How can antibody loops grip a surface where leucines lie among acidic side chains, amides and exposed backbone? Nonpolar groups gain from being covered, while polar groups that lose their water need new partners. This is the problem posed by the target, a Nudix hydrolase domain from Desulfoluna, and the binder is an antibody Fv. All structures and binding effects here are computed predictions, not measurements.

Target sequence: MIISLNIAKAVITDGQNILMLMKEYDNGHTLYTLPGGRQKAGETLEEAVVREVHEEVAATVNVLGLLGVYEHSHPARKDPEITQHHVEFAFLCELNEPYDPVMGHTPDPHQVSVEWVSRQSLQKLTLHPEELEGFLKAFKLPDPPVYLGHIS

Starting design: VH: QVQLVESGPALVKPTQTLTLTCSFSGFSLSTDLISISWIRQPPGKALEWLALIFSFDGKFYSSSLKTRLTISKDTSKSQVVLTMTNMDPVDTATYYCARKRSGGRRGGFGFDLWGRGTLVTVSS VL: QPVLTQPPSASGTPGQRVTISCSGSSSNIGRNGVSWYQQVPGTAPKLLIYGNKYRPSGVPDRFSGSKSATSASLAISGLQSEDEADYYCAARDSSSTITWVFGGGTKLTVL

Modelled complex:
Amino acid sequence: MIISLNIAKAVITDGQNILMLMKEYDNGHTLYTLPGGRQKAGETLEEAVVREVHEEVAATVNVLGLLGVYEHSHPARKDPEITQHHVEFAFLCELNEPYDPVMGHTPDPHQVSVEWVSRQSLQKLTLHPEELEGFLKAFKLPDPPVYLGHIS
Amino acid sequence: QVQLVESGPALVKPTQTLTLTCSFSGFSLSTDLISISWIRQPPGKALEWLALIFSFDGKFYSSSLKTRLTISKDTSKSQVVLTMTNMDPVDTATYYCARKRSGGRRGGFGFDLWGRGTLVTVSS
Amino acid sequence: QPVLTQPPSASGTPGQRVTISCSGSSSNIGRNGVSWYQQVPGTAPKLLIYGNKYRPSGVPDRFSGSKSATSASLAISGLQSEDEADYYCAARDSSSTITWVFGGGTKLTVL
Repeated sequence: MIISLNIAKAVITDGQNILMLMKEYDNGHTLYTLPGGRQKAGETLEEAVVREVHEEVAATVNVLGLLGVYEHSHPARKDPEITQHHVEFAFLCELNEPYDPVMGHTPDPHQVSVEWVSRQSLQKLTLHPEELEGFLKAFKLPDPPVYLGHIS
Repeated sequence: QVQLVESGPALVKPTQTLTLTCSFSGFSLSTDLISISWIRQPPGKALEWLALIFSFDGKFYSSSLKTRLTISKDTSKSQVVLTMTNMDPVDTATYYCARKRSGGRRGGFGFDLWGRGTLVTVSS
Repeated sequence: QPVLTQPPSASGTPGQRVTISCSGSSSNIGRNGVSWYQQVPGTAPKLLIYGNKYRPSGVPDRFSGSKSATSASLAISGLQSEDEADYYCAARDSSSTITWVFGGGTKLTVL
């Protein structure tokens, strides 16, 4: 059985650094990923990314635009007969007030820390997904904008 | 030294196209999340935001003026250019360029650097 | 009519505390950070406050900002004669694509 999920991800950056979650698993593996999570019913994707950022890293952000969309599938952790198909929407975000990296009070599973990661040093990290390295090194905002938000 | 300098004509006739150049120095659009905006102020009146362009590309325009405005950048010359078509006497104003940047952990600044402005008069 | 509403004028005597208000909506002040600018006549605006309450380097701590719901406030304590200027609030507006809106400005007179 396949379940499709819309995932809103945040690229929170000052241009040189990107705010990332560091996750550590029971087998000692660590990886870095973007803050974000599932779109809930009744939310736009922009609302979802703002909410998830606040929940996971206790930050308030402005959404500047959609950078790109990527998809991947994997077996669900709780039921390996279920395939989760993630459609991930990566938004460029900026902090709207001073922020020191801290865990939010609803952290993502296995989240150990929140870190500023140098854009120039991404190749030194294990990223999830691994294609994120190329994406985060070369993104640009589309002109004209491609994400129009909720329209009637 | 970090600065913005506006340049362009002081006098423009009605219906003509205005071209303004913002020349900047002491910072780079390639290293930080930065936007350059154009903001105008008619004599004795409030500030009005016109347009912006990001260091990561992406352009945004005032809703009421978007059909008349074009913003672009030339990174090799450290310049941002605004073009405004079909000028009218009501467009007489001082035109400023201003920088907004992200300060990383300090958050996004407001417009933290302004040029001195250039007065554009639209008259026959 | 400006999207953000400010009183057209304010006044105080040296040493007093004055407050300048800025009223907006849920699409601007309600979800976005507020910045404040000082403009001495004949000069470019200068950033005083960003992110509702933070001062850039070089701005005296007698300038402070706050926000509640869709309204913002700039307070100037220990008022000085050089504080006589125009004051503008600004915020990003998120009702459509990215735009910025300014208040109509407040002329502060130091008596």

Binder residues are marked VH or VL, and the others belong to the target. Numbering is sequential along each chain. Each mutant is made from the incumbent, the best design so far.

## VH F56K

Would VH F56K bind the target less well than the starting design?

Prediction: Yes, far less well. In CDR-H2, VH F56 rests against target G15, R119 and F139, and its backbone hydrogen-bonds to that of L141. With lysine, no reliable binding arrangement emerges. A flexible, charged chain is probably a poor replacement for the ring's broad nonpolar face.

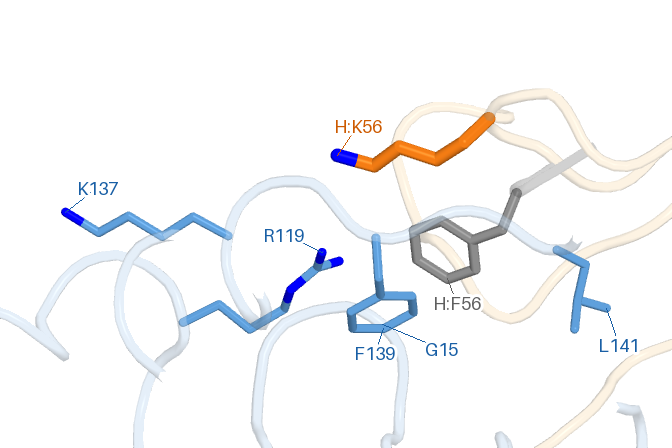
VH F56K, with the old side chain gray, the new one orange, and target residues including G15, R119 and F139 blue. Dashes in these pictures mark polar contacts in a single prediction; the text goes by what most predictions agree on, which may be fewer bonds.

## VH G58Q+R106A

Suppose someone swaps in VH G58Q+R106A. Is that an upgrade for binding?

Prediction: No, a large downgrade. VH G58 in CDR-H2 grazes target L141 and P142, while VH R106 in CDR-H3 grazes E97 and P98. The mutant cannot be placed with confidence, and these faint contacts do not reveal which substitution is responsible.

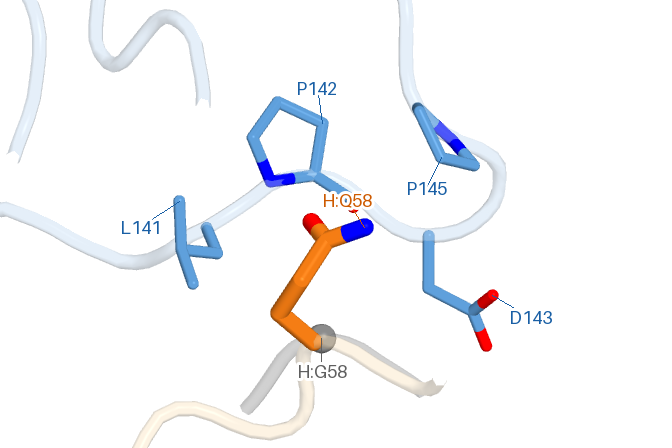
VH G58Q, laid onto the earlier design's pose, with target L141, P142 and D143.

## VL Y50R

Does VL Y50R make the antibody less effective at binding?

Prediction: No, about equally effective. The framework tyrosine lies against target P98, which arginine only brushes. Elsewhere, VL N32 gains a hydrogen bond to N62, and VH F56 trades its backbone bond to L141 for packing. These changes may offset each other, and the incumbent stays.

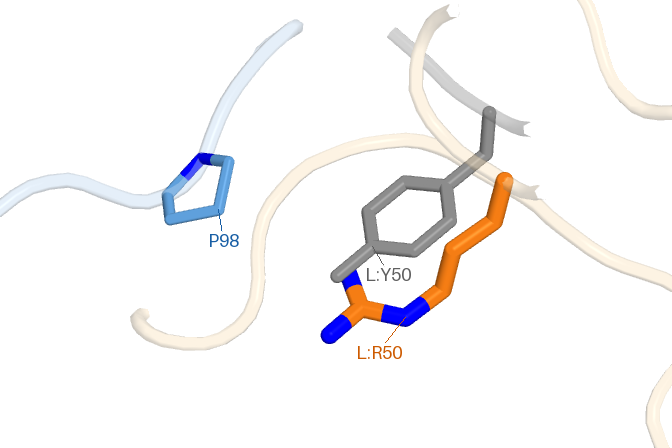
VL Y50R beside target P98.

## VH D32R+R105E

Does VH D32R+R105E raise binding?

Prediction: It doesn't; it lowers it. VH D32 in CDR-H1 hydrogen-bonds to target Q16, and VH R105 in CDR-H3 pairs backbone to backbone with target Y99. Reversing both charges leaves the complex uncertain. Glutamate may be unwelcome on this rather acidic surface, but neither reversal is tested alone.

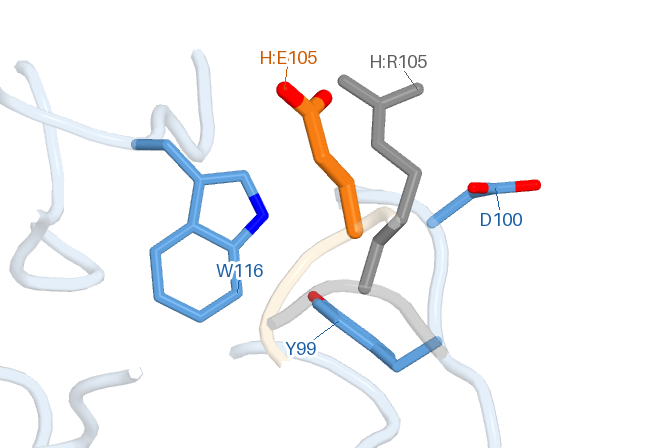
VH R105E with target Y99, D100 and W116.

## VH T31E+K100A

Does VH T31E+K100A bring about stronger binding than the incumbent's?

Prediction: No, binding roughly matches it. VH T31 in CDR-H1 makes a backbone hydrogen bond to target Q16, and VH K100 in CDR-H3 forms a salt bridge with E94. Neither replacement keeps a steady contact.

The binder shifts, also losing the VH L33 bond to D14 and VL Y50 packing against P98. In possible compensation, VH F56 meets L64 and L141, and VL N32 bonds to N62. The substitutions are not kept.

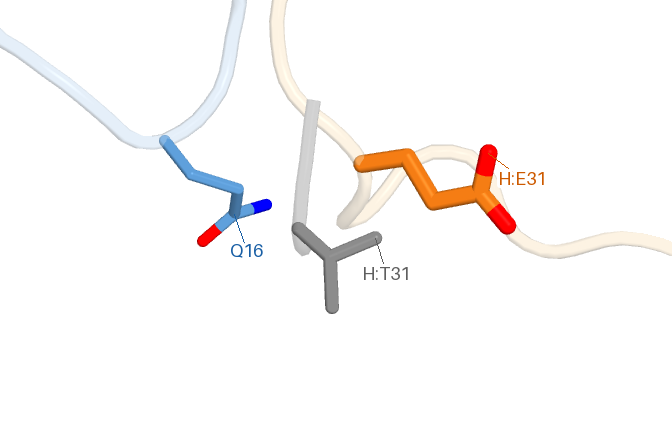
VH T31E with target Q16.

## VH G58Q

Which word fits binding with VH G58Q alone: stronger or weaker?

Prediction: Weaker, by a wide margin. The light contact with target L141 and P142 again gives way to an uncertain complex, so this substitution does harm even without VH R106A. Glycine may permit a backbone turn or a close approach that glutamine cannot.

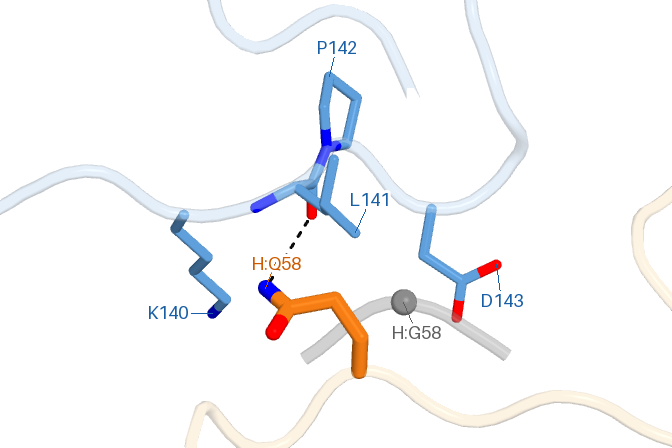
VH G58Q with target K140, L141, P142 and D143.

## VH L33A+G58N+R105H+G107P

Would VH L33A+G58N+R105H+G107P bind less well than the incumbent?

Prediction: Yes, much less well. VH L33 in CDR-H1 touches target D14 and L64 and bonds to the D14 backbone. In CDR-H3, VH R105 bonds to the Y99 backbone, and VH G107 skims L95, E97 and P98. The mutant has no dependable fit. Losing VH G58 again is a plausible cause, although any of the four substitutions could contribute.

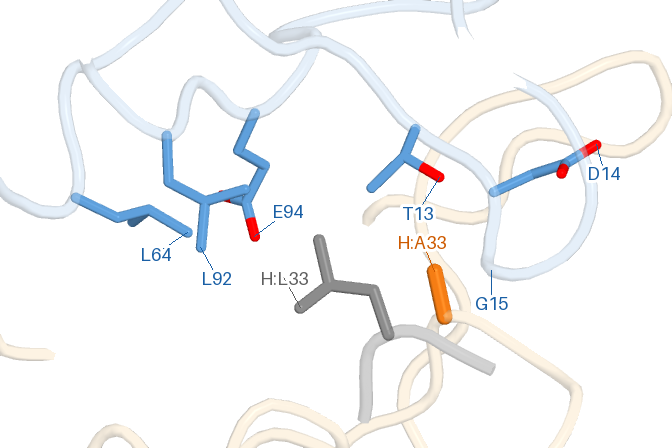
VH L33A with target T13, D14, L64 and L92.

## VL R31T+N32S

Suppose VL R31T+N32S goes in. Is that an upgrade?

Prediction: Yes, an upgrade. In CDR-L1, VL R31 only grazes target N96, whereas threonine makes a backbone hydrogen bond to it. VL S32 keeps the asparagine's light touch on N62 and also brushes N96. Smaller side chains may let the loop settle closer, though their contributions cannot be separated. Both enter the new incumbent.

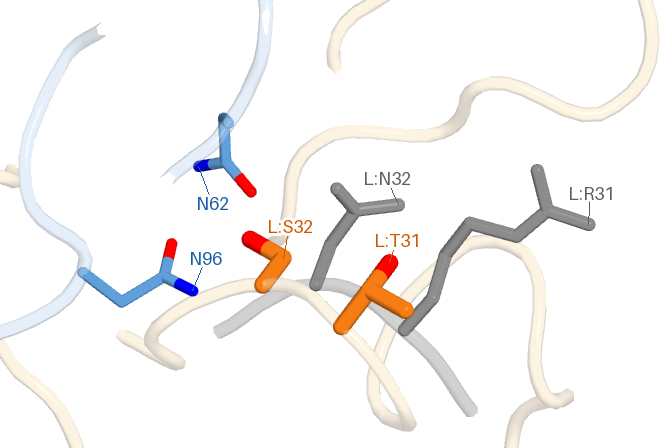
VL R31T+N32S with target N62 and N96.

## VH L33F

Does VH L33F render the binder less effective?

Prediction: No, more effective. Phenylalanine retains the leucine's contacts with target T13 and D14, including the backbone bond, and also reaches L64 and L92. VH F56 gains packing against T13 and L92, although VH D32 loses its bond to Q16. The larger ring seems to fill out a nonpolar cluster, and it is carried forward.

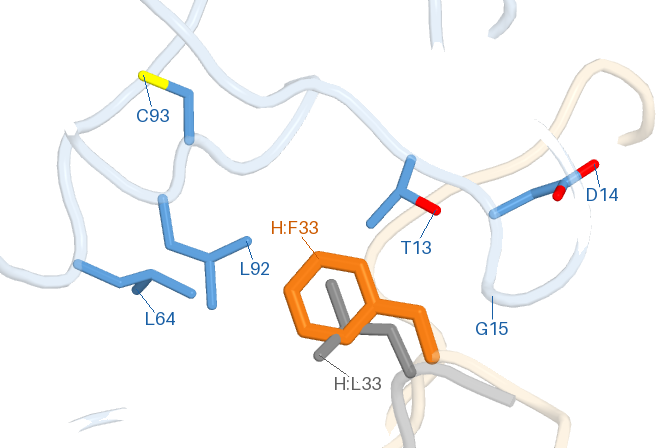
VH L33F with target T13, D14, L64 and L92.

## VL S32H

Does VL S32H raise binding?

Prediction: It doesn't; it lowers it sharply. Where the CDR-L1 serine brushes target N62 and N96, histidine hydrogen-bonds to N62, and VL R92 gains a salt bridge with E94. However, VL T31 loses the backbone bonds it makes to N62 and N96 in the incumbent. The bulky ring may dislodge its neighbor, costing more than the new contacts repay.

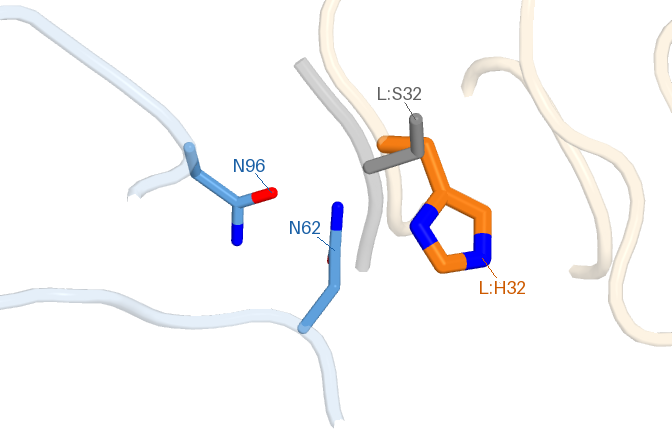
VL S32H with target N62 and N96.

## VH G103R

Does VH G103R produce stronger binding than the incumbent's?

Prediction: No, binding weakens. This CDR-H3 glycine skims target T13 and D14, and arginine merely skims D14 without forming a salt bridge. VH S102 loses its hydrogen bond to E94, which may outweigh new VH F33 packing against E94 and a VH R105 backbone bond to Y99.

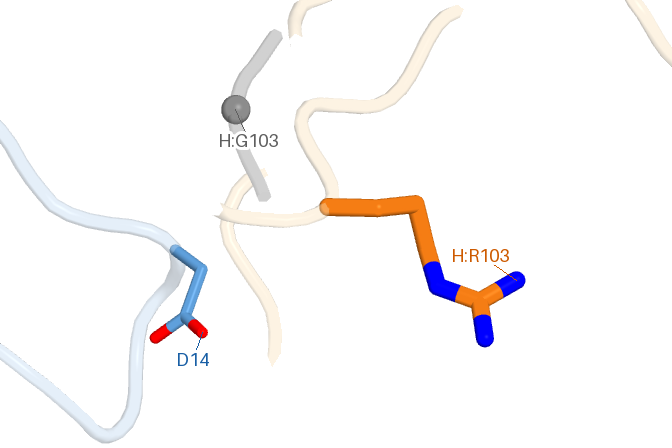
VH G103R near target D14, with the old binder laid onto the new pose.

## VH F60M

Is binding with VH F60M stronger or weaker?

Prediction: Much weaker. Both side chains at this CDR-H2 position hardly reach target L64. VH D57 gains a salt bridge with K140, while VL T31 loses its backbone bond to N62. These contacts do not readily explain so large a drop; the ring may support the antibody's own structure.

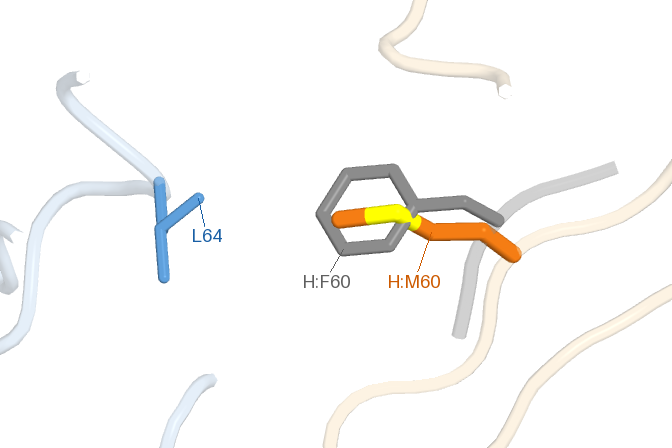
VH F60M with target L64.

## VL G33S

Would VL G33S bind less well than the incumbent?

Prediction: No, it would bind better. The CDR-L1 glycine scarcely meets target N96, but serine sits against it and hydrogen-bonds to its backbone. VL T31 gives up its own bond to N96. A small hydroxyl-bearing side chain apparently suits this polar edge, and it joins the incumbent.

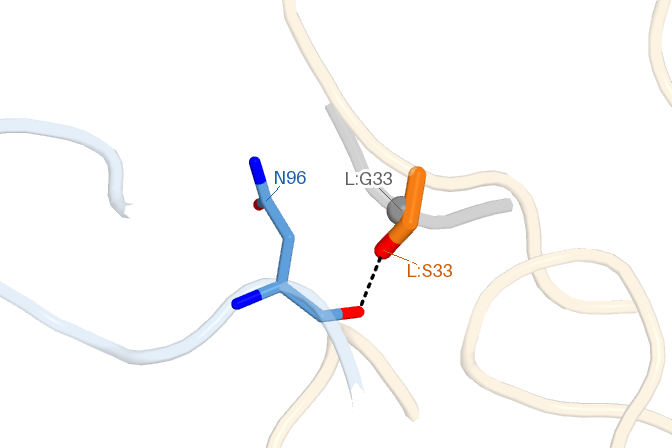
VL G33S with target N96.

## VH D32E+I34V+G108P+F109L

Suppose someone introduces VH D32E+I34V+G108P+F109L. Is that an upgrade for binding?

Prediction: Yes, an upgrade. In CDR-H3, VH F109 only brushes target N96, whereas leucine nestles against L95 and E97. VH P108 forfeits the glycine's backbone bond to L95, but VH R105 gains a salt bridge with D14 and contact with W116.

In CDR-H1, VH position 32 remains marginal and position 34 still has no steady contact. Proline may stiffen CDR-H3 in a useful shape, but no single substitution can be credited. All four are kept.

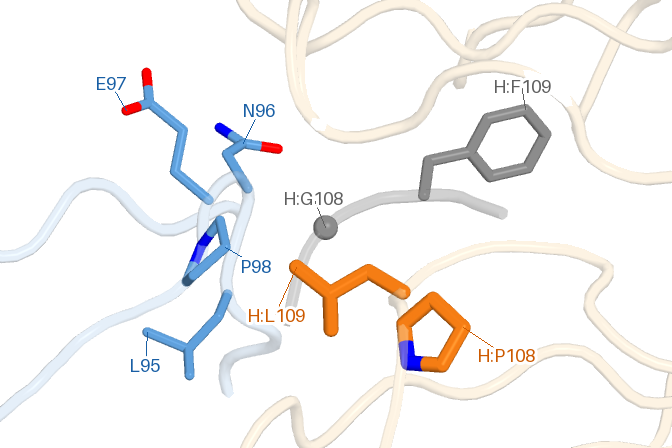
VH G108P+F109L with target L95, N96, E97 and P98, the old binder laid onto the new pose.

## VH F56W

Does VH F56W make the binder less effective?

Prediction: Yes, less effective. The CDR-H2 phenylalanine now contacts target T13, G15, L92 and F139 and bonds to the L141 backbone. Tryptophan keeps only L92 and adds K140, against which VH D57 no longer packs. VH F60 gains contact with L141, but the double ring appears too large to sit as phenylalanine does.

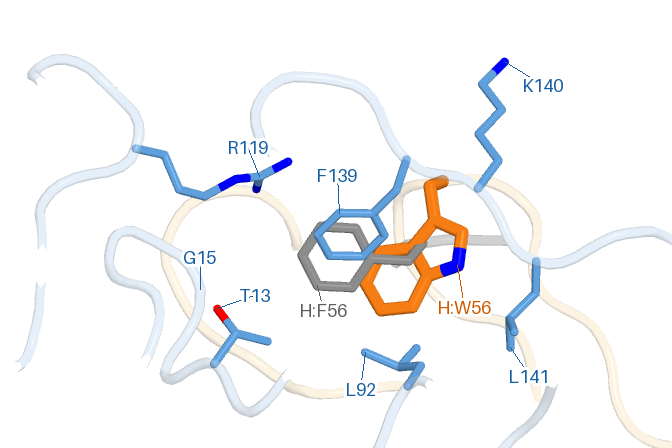
VH F56W with target T13, G15, L92, F139 and K140.

## What the target wants

The best design combines VH D32E+L33F+I34V+G108P+F109L with VL R31T+N32S+G33S. It is predicted to bind far better than the start, with a confidently modelled interface.

Final design: VH: QVQLVESGPALVKPTQTLTLTCSFSGFSLSTEFVSISWIRQPPGKALEWLALIFSFDGKFYSSSLKTRLTISKDTSKSQVVLTMTNMDPVDTATYYCARKRSGGRRGPLGFDLWGRGTLVTVSS VL: QPVLTQPPSASGTPGQRVTISCSGSSSNIGTSSVSWYQQVPGTAPKLLIYGNKYRPSGVPDRFSGSKSATSASLAISGLQSEDEADYYCAARDSSSTITWVFGGGTKLTVL

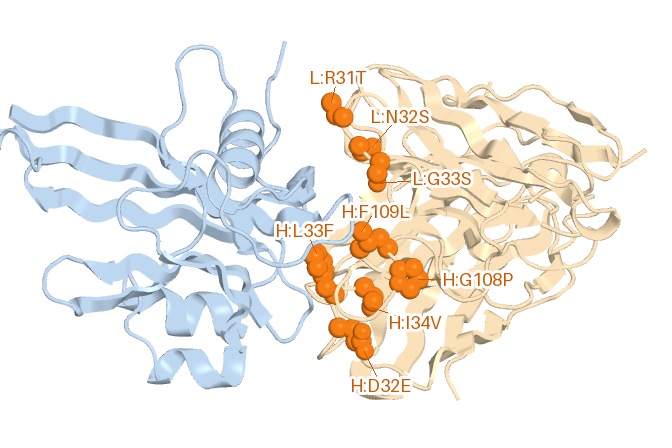
The final complex, with the target pale blue, the binder pale orange, and side chains that differ from the start as orange spheres.

The predictions favor a nonpolar center, with phenylalanines at VH 33 and 56 covering target T13 and L92. VH F33 also joins VH F54, VL I98 and VL W100 around L64. Along the target's L95 to P98 stretch, the favored design places leucine at VH 109, tyrosines at VL 50 and 54, and small polar residues at VL 31 to 33, which also reach N62.

Complementary charges surround this center: VH K59 pairs with target D143, VH K100 with E94, VH R105 with D14, and VL R92 with E46. Not every contact appears essential, since mutants lacking VH K100 or VL Y50 hold level.

The predictions argue against lysine or tryptophan at VH 56, histidine at VL 32, arginine at VH 103, and reversing the charges at VH 32 and 105 together. They also favor keeping VH G58 and VH F60, however little those residues touch the target.